# Antibody Fv substitutions against a bacterial SH3 domain protein

Target, a bacterial SH3 domain protein from Rhodobacterales: MRRSFVTFLALGALAGCVSLGSPTVVRNTGAELLKLRAGPGLGYNVILGLPDGTRLVRRDCVTEVGQLWCRVSLADAPTITGYVAEDYLSD

Starting Fv, numbered sequentially along each chain: VH: QVQLVQSGAEVKKPGASVKVSCKASGYTFTFSFIHWVRQAPGQGLEWMGWIFPLLGITNYTQMFQGRVTMTRDTSISTAYMEVSRLRSDDTAVYYCARLNISGEGHEFLDVWGKGTTVTVSS VL: QSALTQPPSASGSPGQSVTISCTGTSSDIGGYNDVSWYQQHPGKAPKLMIYEVSKRPSGVPDRFSGSKSGNTASLTVSGLQAEDEADYYCSSRTGTRPFVFGGGTKLTVL

This is the structural model for those sequences.
Amino acid sequence: MRRSFVTFLALGALAGCVSLGSPTVVRNTGAELLKLRAGPGLGYNVILGLPDGTRLVRRDCVTEVGQLWCRVSLADAPTITGYVAEDYLSD
Amino acid sequence: QVQLVQSGAEVKKPGASVKVSCKASGYTFTFSFIHWVRQAPGQGLEWMGWIFPLLGITNYTQMFQGRVTMTRDTSISTAYMEVSRLRSDDTAVYYCARLNISGEGHEFLDVWGKGTTVTVSS
Amino acid sequence: QSALTQPPSASGSPGQSVTISCTGTSSDIGGYNDVSWYQQHPGKAPKLMIYEVSKRPSGVPDRFSGSKSGNTASLTVSGLQAEDEADYYCSSRTGTRPFVFGGGTKLTVL
């Protein structure tokens, strides 16, 4: 059986791509704002509120008290970074 | 201190447009939403919409959709609200107000401009 | 037309307490803690007195307090002073708007 050589090369390339983050968009907040926080959890200060349609770059995510929190940056203002609840990010 | 300074009173005829300015100072202008609220003579407060100055994104009530435009100039920390096709019942005081968000994520209007009186009469 | 119902007027004597109600539904007051109260003197801009149901911003005297039960928010002004004579507006979030206001209550200090 013989796909071993292809698998090894593909894994190397995928590891390099993971460091770039992935595009995502704020969704399903209704009339509310998705809170960009200084850390992963409701106990961290709110930096600002993000309306539906805000374009973000998703980095790494962590679970805190049963909630998935993703570190993101604003696509149009990349120096603005923080954590948001994953539930409101597009696939 | 945090301040919102609005442009002066306007007198307009029906069918004209008016553009009100709201200059912010004492905080990071781009990080806080600016809401616009109007008050007709002897009446209560009526929410019109908001602008997010960082991205220029807006949201208007349906009553004003198509007649209101909210803009900003981040280089001078100023928000603008324009109403077109003015009618006599657009006579009101127009306020800008800054959105604040509590640590729990709850929203409120903590700083208000002094208001801009717009009178629409023929 | 106001989504939130307030009494059109309220009154009290100096040193007494007055409570102003703000009644909505489960879709605003009952469903959200984005509840605030604004004071407006004649010819002046509204001023934030209470946010998040019961919190006071810096500079607002502690004789102003807020609460809610079910679909009704309340503003209580204790130790009434002449300067408290003003219009008072409640506000709440709804599912479609960040702010909807009550019709206002004129508070008279007798």
């Amino acid at each position: 059986m013989r796909r071993s050589f292809v698998t090894f090369l593909a894994l190397g390339a995928l590891a390099g791509c993971v460091s770039l983050g992935s595009p995502t968009v704020v969704r399903n907040t209704g009339a509310e704002l998705l809170k960009l926080r200084a850390g992963p959890g409701l106990g961290y200060n709110v930096i600002l509120g993000l309306p539906d349609g805000t374009r973000l770059v998703r980095r790494d995510c962590v679970t805190e008290v049963g909630q998935l929190w993703c570190r993101v940056s604003l696509a149009d203002a990349p120096t603005i970074t923080g954590y948001v609840a994953e539930d409101y990010l597009s696939d | 201190q945090v301040q919102l300074v609005q442009s002066g009173a306007e007198v307009k005829k029906p069918g004209a447009s008016v553009k009100v300015s709201c200059k912010a100072s004492g905080y990071t202008f781009t990080f806080s939403f600016i809401h616009w609220v109007r008050q007709a003579p002897g009446q209560g407060l009526e929410w019109m919409g908001w602008i997010f100055p960082l991205l220029g994104i807006t949201n208007y009530t349906q009553m004003f959709q198509g007649r209101v435009t909210m803009t900003r100039d981040t280089s001078i920390s100023t928000a603008y609200m324009e109403v077109s096709r003015l009618r006599s019942d657009d006579t009101a005081v127009y306020y800008c107000a800054r959105l604040n968000i509590s640590g729990e994520g709850h929203e409120f209007l903590d700083v208000w401009g002094k208001g801009t009186t717009v009178t629409v009469s023929s | 037309q106001s989504a939130l119902t307030q009494p059109p007027s309220a009154s009290g004597s100096p040193g007494q307490s007055v409570t102003i109600s703000c009644t909505g539904t489960s879709s605003d007051i009952g469903g959200y803690n984005d509840v605030s109260w604004y004071q407006q003197h004649p010819g002046k801009a509204p001023k934030l007195m209470i946010y998040e149901v019961s919190k006071r911003p810096s500079g607002v005297p502690d004789r102003f307090s807020g609460s809610k039960s079910g679909n009704t928010a309340s503003l209580t002004v204790s130790g009434l002073q002449a300067e408290d004579e003003a219009d008072y507006y409640c506000s709440s979030r709804t599912g479609t708007r960040p702010f909807v206001f009550g019709g206002g209550t004129k508070l008279t200090v007798l």

All structures and binding outcomes here are a model's in silico predictions, not measurements.

## 1. VH S32H and VH L55Q

With VH S32H and L55Q, predicted affinity is higher than for the starting design, and this mutant becomes the current lead. In CDR-H2, VH Leu55 only grazes target Thr54 and Asp76. Glutamine packs against both and against target Arg55, hydrogen bonding to Asp76 and the Arg55 backbone. An amide plausibly suits this polar patch, although CDR-H3 loses backbone bonds to target Lys35 and Arg37. VH position 32 makes no stable contact as either residue, so its share is unknown.

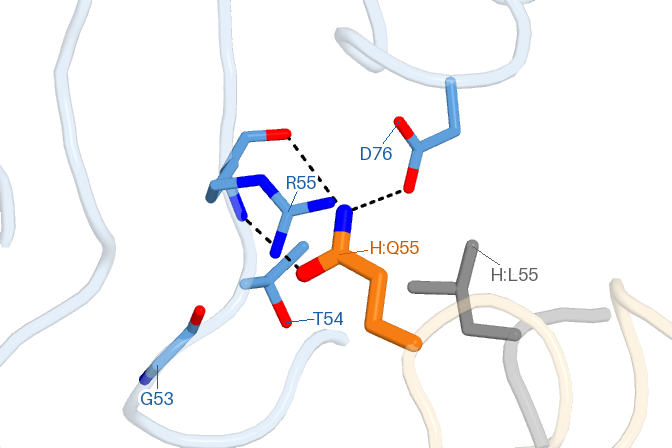
VH L55Q, with the old side chain gray, the new one orange, and target Gly53, Thr54, Arg55 and Asp76 blue. Each close-up shows one of several predicted models, with close polar atoms joined by dashes; some don't hold up in repeat predictions, and the text doesn't count them.

## 2. VH I57T and VL T96P

Pairing VH I57T with VL T96P gives much lower predicted affinity than the current lead. VH Ile57 rests on target Pro51, Gly53 and Thr54, whereas the smaller, more polar threonine just reaches Pro51. Lost packing is a likely cause. VL position 96 brushes target Ala31 either way, though proline could also constrain CDR-L3.

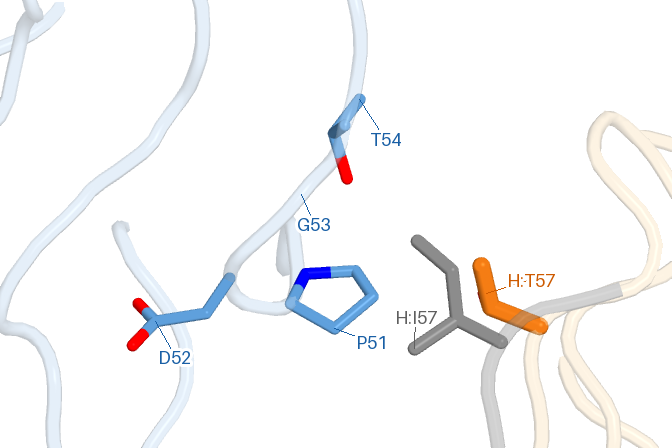
VH I57T with target Pro51, Asp52, Gly53 and Thr54.

## 3. VH F33Y and VL Y32V

Predicted affinity is much lower for VH F33Y with VL Y32V. In CDR-H1, tyrosine keeps phenylalanine's contacts with target Leu33 and Pro51 and adds packing and a hydrogen bond at the Gly49 backbone. VL Val32 gives up only a faint contact with target Glu32. The contacts do not explain the drop.

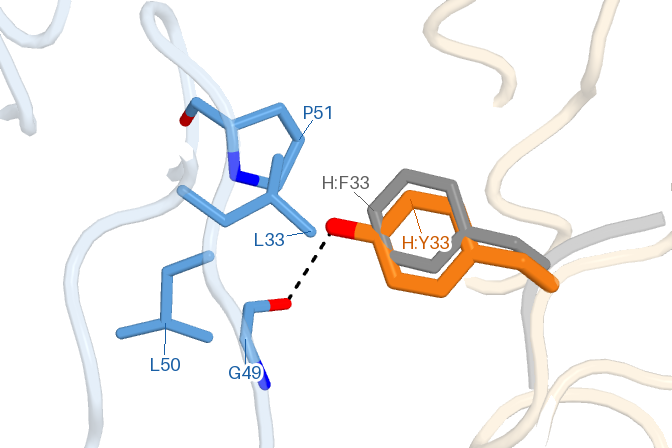
VH F33Y with target Leu33, Gly49, Leu50 and Pro51.

## 4. VH L54F and VL R93I

The mutant carrying VH L54F and VL R93I has far lower predicted affinity. VH Phe54 covers target Leu74 and Asp76 as leucine does and also reaches Ala77, but neighboring VH Gln55 loses its bond to Asp76. VL Ile93 drops arginine's light contacts with target Ala31 and Glu32. Either crowding by the ring or removal of a positive charge near the glutamate could contribute.

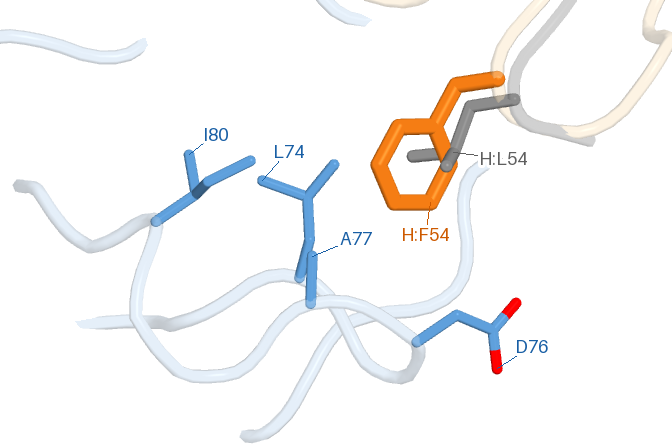
VH L54F with target Leu74, Asp76, Ala77 and Ile80.

## 5. VH F31E and VH F52L

Combining VH F31E and F52L makes predicted affinity much lower. The model finds no reliable pose, so the new contacts are unknown. In the current lead, VH Phe31 lies on target Ala77 and Ile80, and VH Phe52 on target Pro51. Placing a charge against the first nonpolar surface and removing the ring from the second could both be costly.

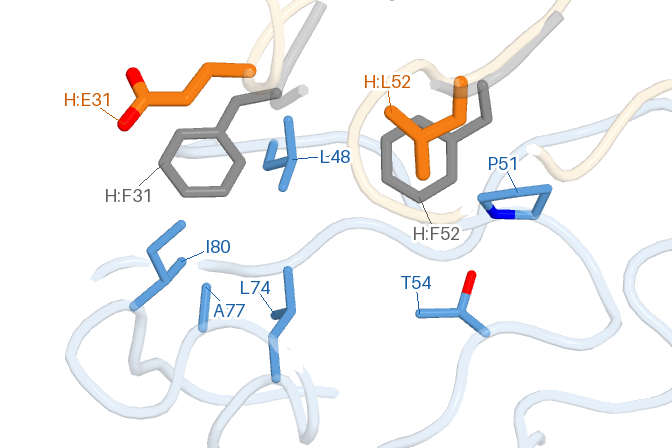
VH F31E and F52L with target Leu48, Pro51, Thr54, Leu74, Ala77 and Ile80.

## 6. VH F52M and VH E107L

For VH F52M with E107L, predicted affinity is far lower. VH Met52 still packs against target Pro51, but a flexible chain may fit proline less well than a flat aromatic face. VH position 107 skims target Leu33 before and after. Elsewhere, VH Leu54 loses contact with target Asp76, and VL Arg93 comes close to the like-charged target Lys35.

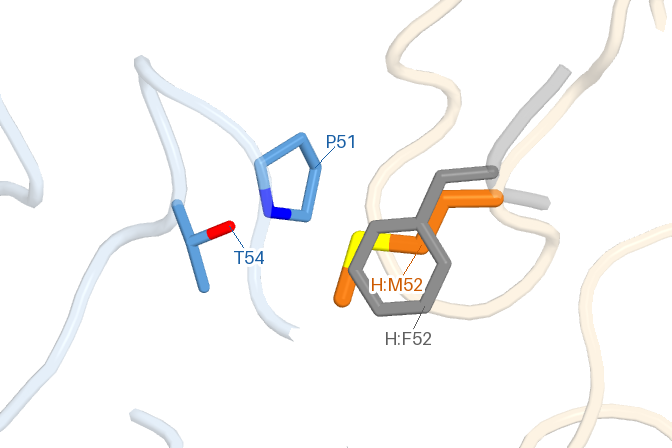
VH F52M with target Pro51 and Thr54.

## 7. VH I57L and VL Y32R

VH I57L with VL Y32R leaves predicted affinity essentially unchanged, and the current lead stays. VH Leu57 preserves isoleucine's packing on target Pro51, Gly53 and Thr54. VL Arg32 turns tyrosine's slight contact with target Glu32 into a salt bridge, and VL Arg93 forms another. These bring no net gain, perhaps because pairing the charges barely repays the cost of removing water from them.

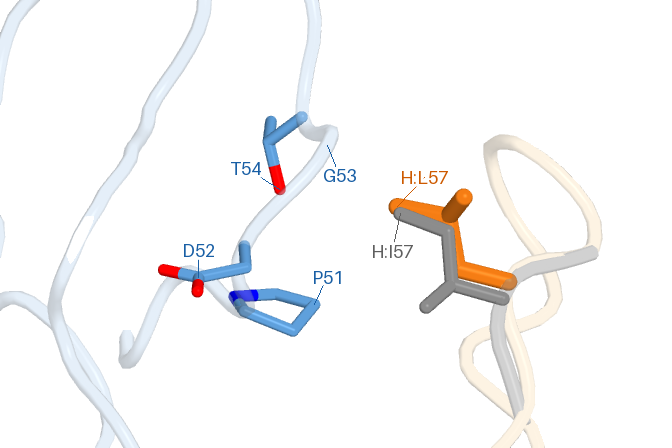
VH I57L with target Pro51, Asp52, Gly53 and Thr54.

## 8. VH F52L and VL Y32L

Much lower predicted affinity follows VH F52L with VL Y32L. The complex cannot be placed with confidence. VH Phe52 packs on target Pro51 in the current lead, while VL Tyr32 hardly meets target Glu32. This is the third mutant to lose that phenylalanine and fare badly, suggesting that the ring matters, though each carries a second substitution.

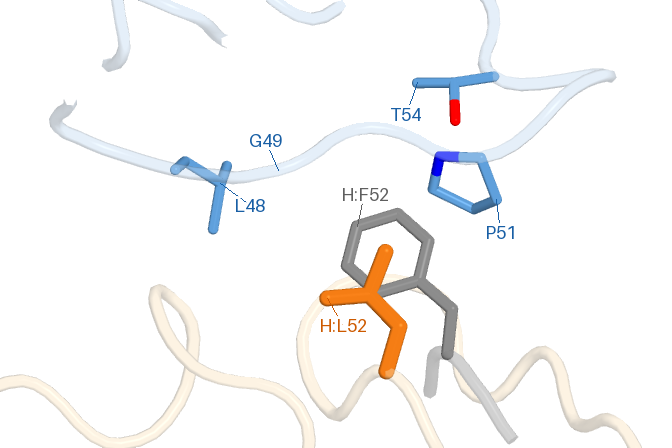
VH F52L with target Leu48, Gly49, Pro51 and Thr54.

## 9. VH Q55I and VL F99Y

With VH Q55I and VL F99Y, predicted affinity is far lower. Isoleucine cannot make glutamine's hydrogen bonds to target Asp76 and the Arg55 backbone, and it packs only on Thr54. VH Ile57 also slips off target Pro51. VL position 99 has no lasting target contact in either form, so the CDR-H2 losses are the likelier explanation.

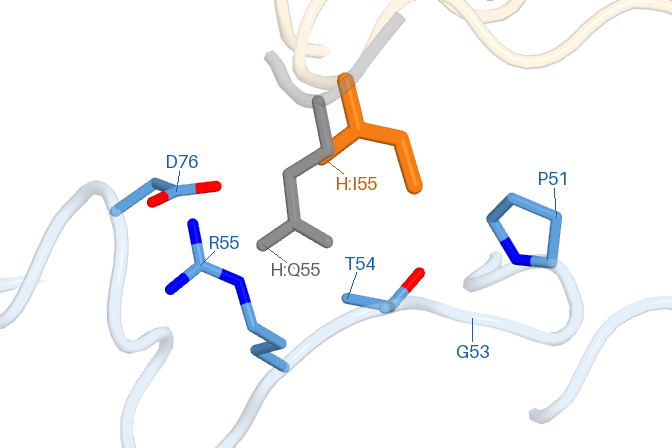
VH Q55I with target Pro51, Gly53, Thr54, Arg55 and Asp76.

## 10. VH G103E and VL R93K

Predicted affinity is lower when VH G103E accompanies VL R93K. In CDR-H3, VH Gly103 forms a backbone-to-backbone hydrogen bond with target Val46, but glutamate merely brushes Asn45 and Val46. VL Lys93 gains a salt bridge to target Glu32 while sitting near target Lys35, and VH Glu107 approaches that same glutamate. The lost bond and two like-charge pairs may outweigh the bridge.

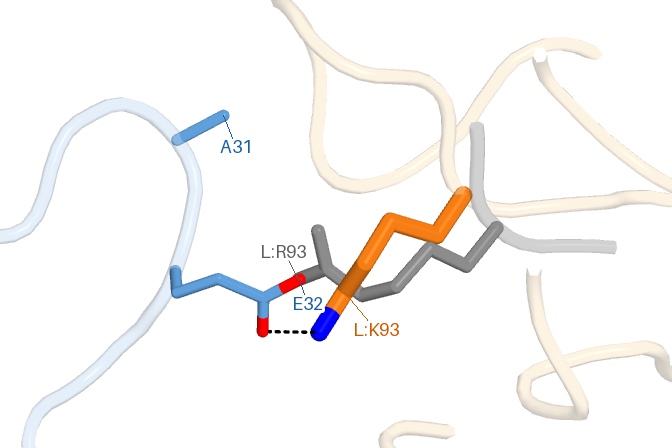
VL R93K with target Ala31 and Glu32.

## 11. VH L54N and VH Q55D

Together, VH L54N and Q55D yield much lower predicted affinity. No dependable pose emerges. Judging from the current lead, asparagine would remove nonpolar cover from target Leu74. Aspartate, unable to donate glutamine's side-chain hydrogen bonds, would bring a negative charge near target Asp76.

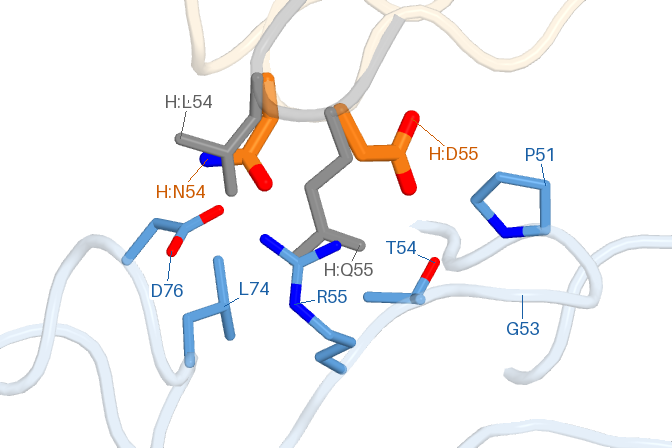
VH Q55D and L54N laid onto the earlier design's pose, with target Pro51, Gly53, Thr54, Arg55, Leu74 and Asp76.

## 12. VH F33A and VH G103S

The VH F33A and G103S mutant is far lower in predicted affinity. Alanine is too short to maintain VH Phe33's packing on target Leu33 and Pro51. VH Ser103 keeps the backbone bond to target Val46 and adds contact with Asn45, which points to the emptied space at VH position 33 as the more probable cause.

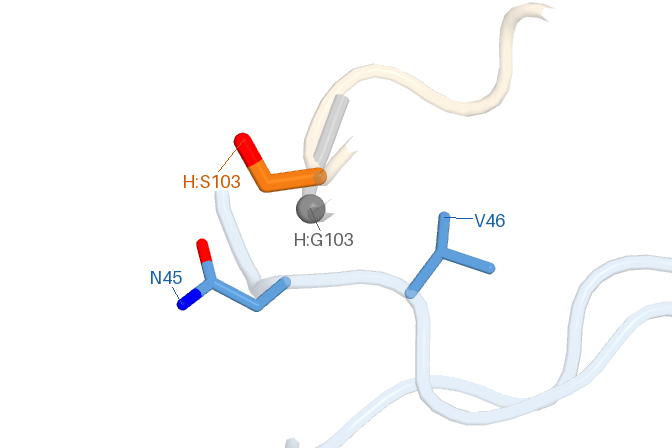
VH G103S with target Asn45 and Val46.

## 13. VH F33I and VL G95S

Predicted affinity is higher with VH F33I and VL G95S, and both pass into the current lead. VH Ile33 holds target Leu33 but gives up Pro51, and VH Glu107 now packs on Leu33 too. VL position 95 only grazes target Ala31 as glycine or serine. Isoleucine may supply enough nonpolar bulk without a ring, but the contacts do not clearly account for the gain.

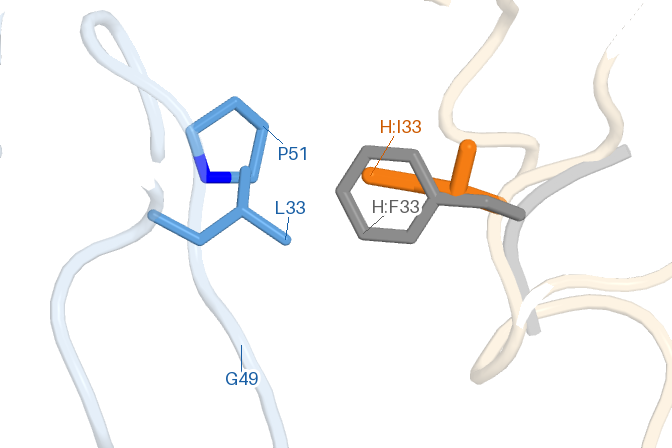
VH F33I with target Leu33, Gly49 and Pro51.

## 14. VH Q55L and VL S95G

Restoring two starting residues, through VH Q55L and VL S95G, gives much lower predicted affinity. VH Leu55 packs on target Thr54 and Asp76 but makes neither of glutamine's hydrogen bonds, and VH positions 31, 54 and 57 each lose a contact. CDR-H3 regains its backbone bonds to target Lys35 and Arg37, evidently without compensating. VL position 95 still just skims target Ala31, so glutamine again looks important.

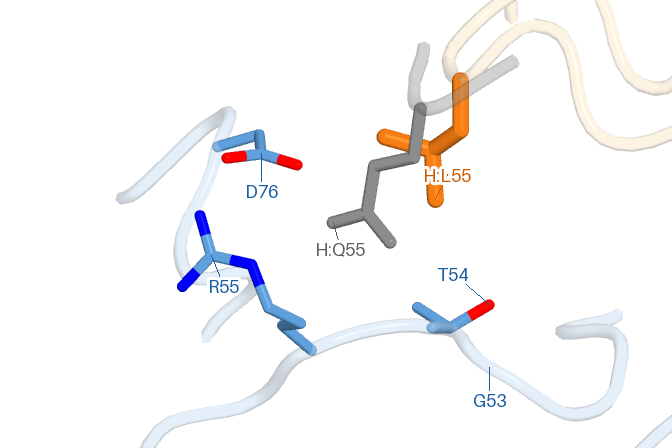
VH Q55L with target Gly53, Thr54, Arg55 and Asp76.

## 15. VH Q55V and VH G105F

For VH Q55V plus G105F, predicted affinity is far lower. The pose is too uncertain to assign contacts. Valine lacks the reach and the amide that link VH Gln55 to target Arg55 and Asp76. Phenylalanine may also crowd CDR-H3 where VH Gly105 passes target Lys35 and Val46.

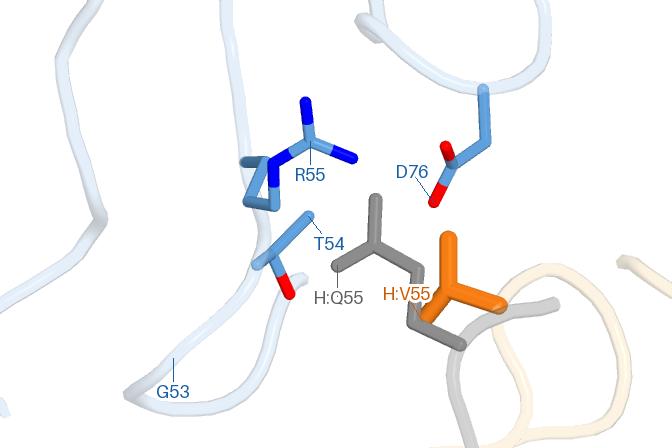
VH Q55V with target Gly53, Thr54, Arg55 and Asp76.

## 16. VH F31I and VH I101L

VH F31I with I101L has higher predicted affinity and becomes the current lead. VH Ile31 keeps target Ile80 and trades Ala77 for Leu48. VH Leu101 extends isoleucine's packing on target Val46 to Lys35 and Gly49. Either aliphatic side chain may fit the surface more closely. VH Gln55 exchanges its bond to target Asp76 for one to the Gly53 backbone, so the Asp76 bond appears dispensable.

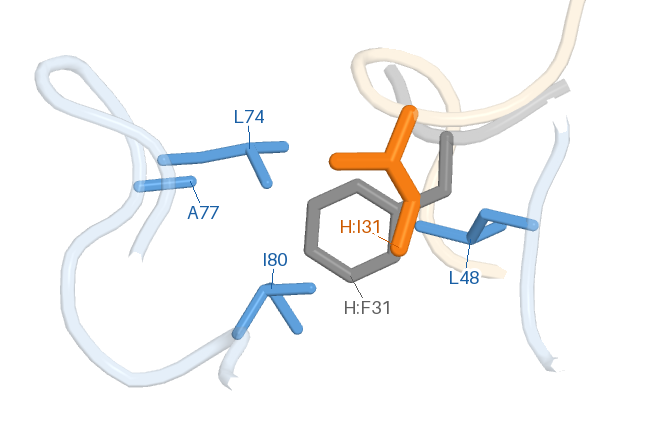
VH F31I with target Leu48, Leu74, Ala77 and Ile80.

## 17. VH L99I and VH G105I

Adding VH L99I and G105I makes predicted affinity much lower. VH position 99 stays in slight contact with target Leu33, while VH Ile105 packs on target Lys35, which glycine only brushes. Despite some new contacts elsewhere, VH Ile31 leaves target Ile80, VH Phe52 leaves Thr54, and VH Gln55 loses its Gly53 bond. Branched side chains in CDR-H3 may shift how the Fv sits.

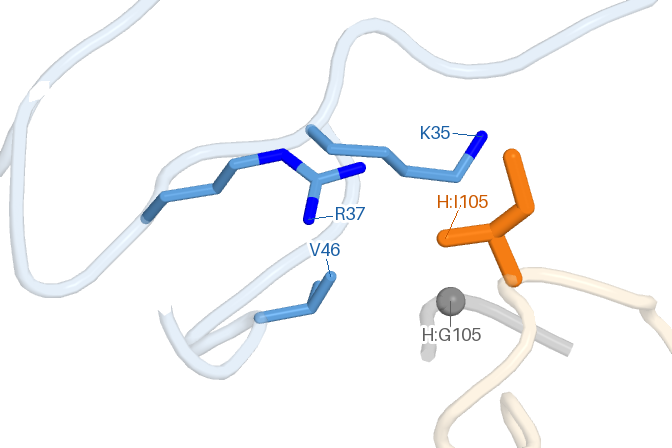
VH G105I with target Lys35, Arg37 and Val46.

## The best design

Mutant 16 is best overall, with a confidently modelled interface and far higher predicted affinity than the start. It carries VH F31I, S32H, F33I, L55Q and I101L, and VL G95S.

Final Fv: VH: QVQLVQSGAEVKKPGASVKVSCKASGYTFTIHIIHWVRQAPGQGLEWMGWIFPLQGITNYTQMFQGRVTMTRDTSISTAYMEVSRLRSDDTAVYYCARLNLSGEGHEFLDVWGKGTTVTVSS VL: QSALTQPPSASGSPGQSVTISCTGTSSDIGGYNDVSWYQQHPGKAPKLMIYEVSKRPSGVPDRFSGSKSGNTASLTVSGLQAEDEADYYCSSRTSTRPFVFGGGTKLTVL

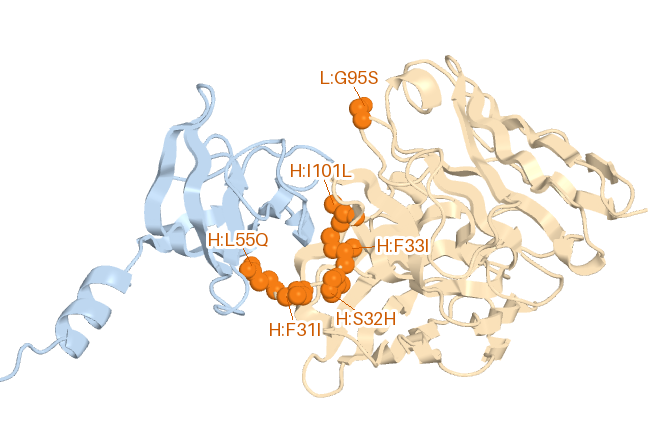
The whole final complex, with the target pale blue, the binder pale orange, and side chains that differ from the start as orange spheres.

## What this target wants

Substitutions come in pairs throughout, so individual preferences are inferences. The predictions favor a largely nonpolar VH interface. VH Trp50, Phe52 and Ile57 cover target Pro51, with an aromatic preferred at 52 and leucine apparently tolerated at 57. Medium aliphatic side chains suit VH 31 against target Leu48 and Ile80, VH 33 against Leu33, VH 54 against Leu74, and VH 101 against Val46.

The favored polar contacts reach the target backbone: VH Gln55 to Gly53 and Arg55, VH Gly103 to Val46, and VL Arg93 to Ala31.

The predictions argue against nonpolar or acidic residues at VH 55, losing the ring at VH 52, shrinking VH 33 or 57, glutamate at VH 31 or 103, and bulk at VH 105. Extra salt bridges to target Glu32 come with no predicted gain.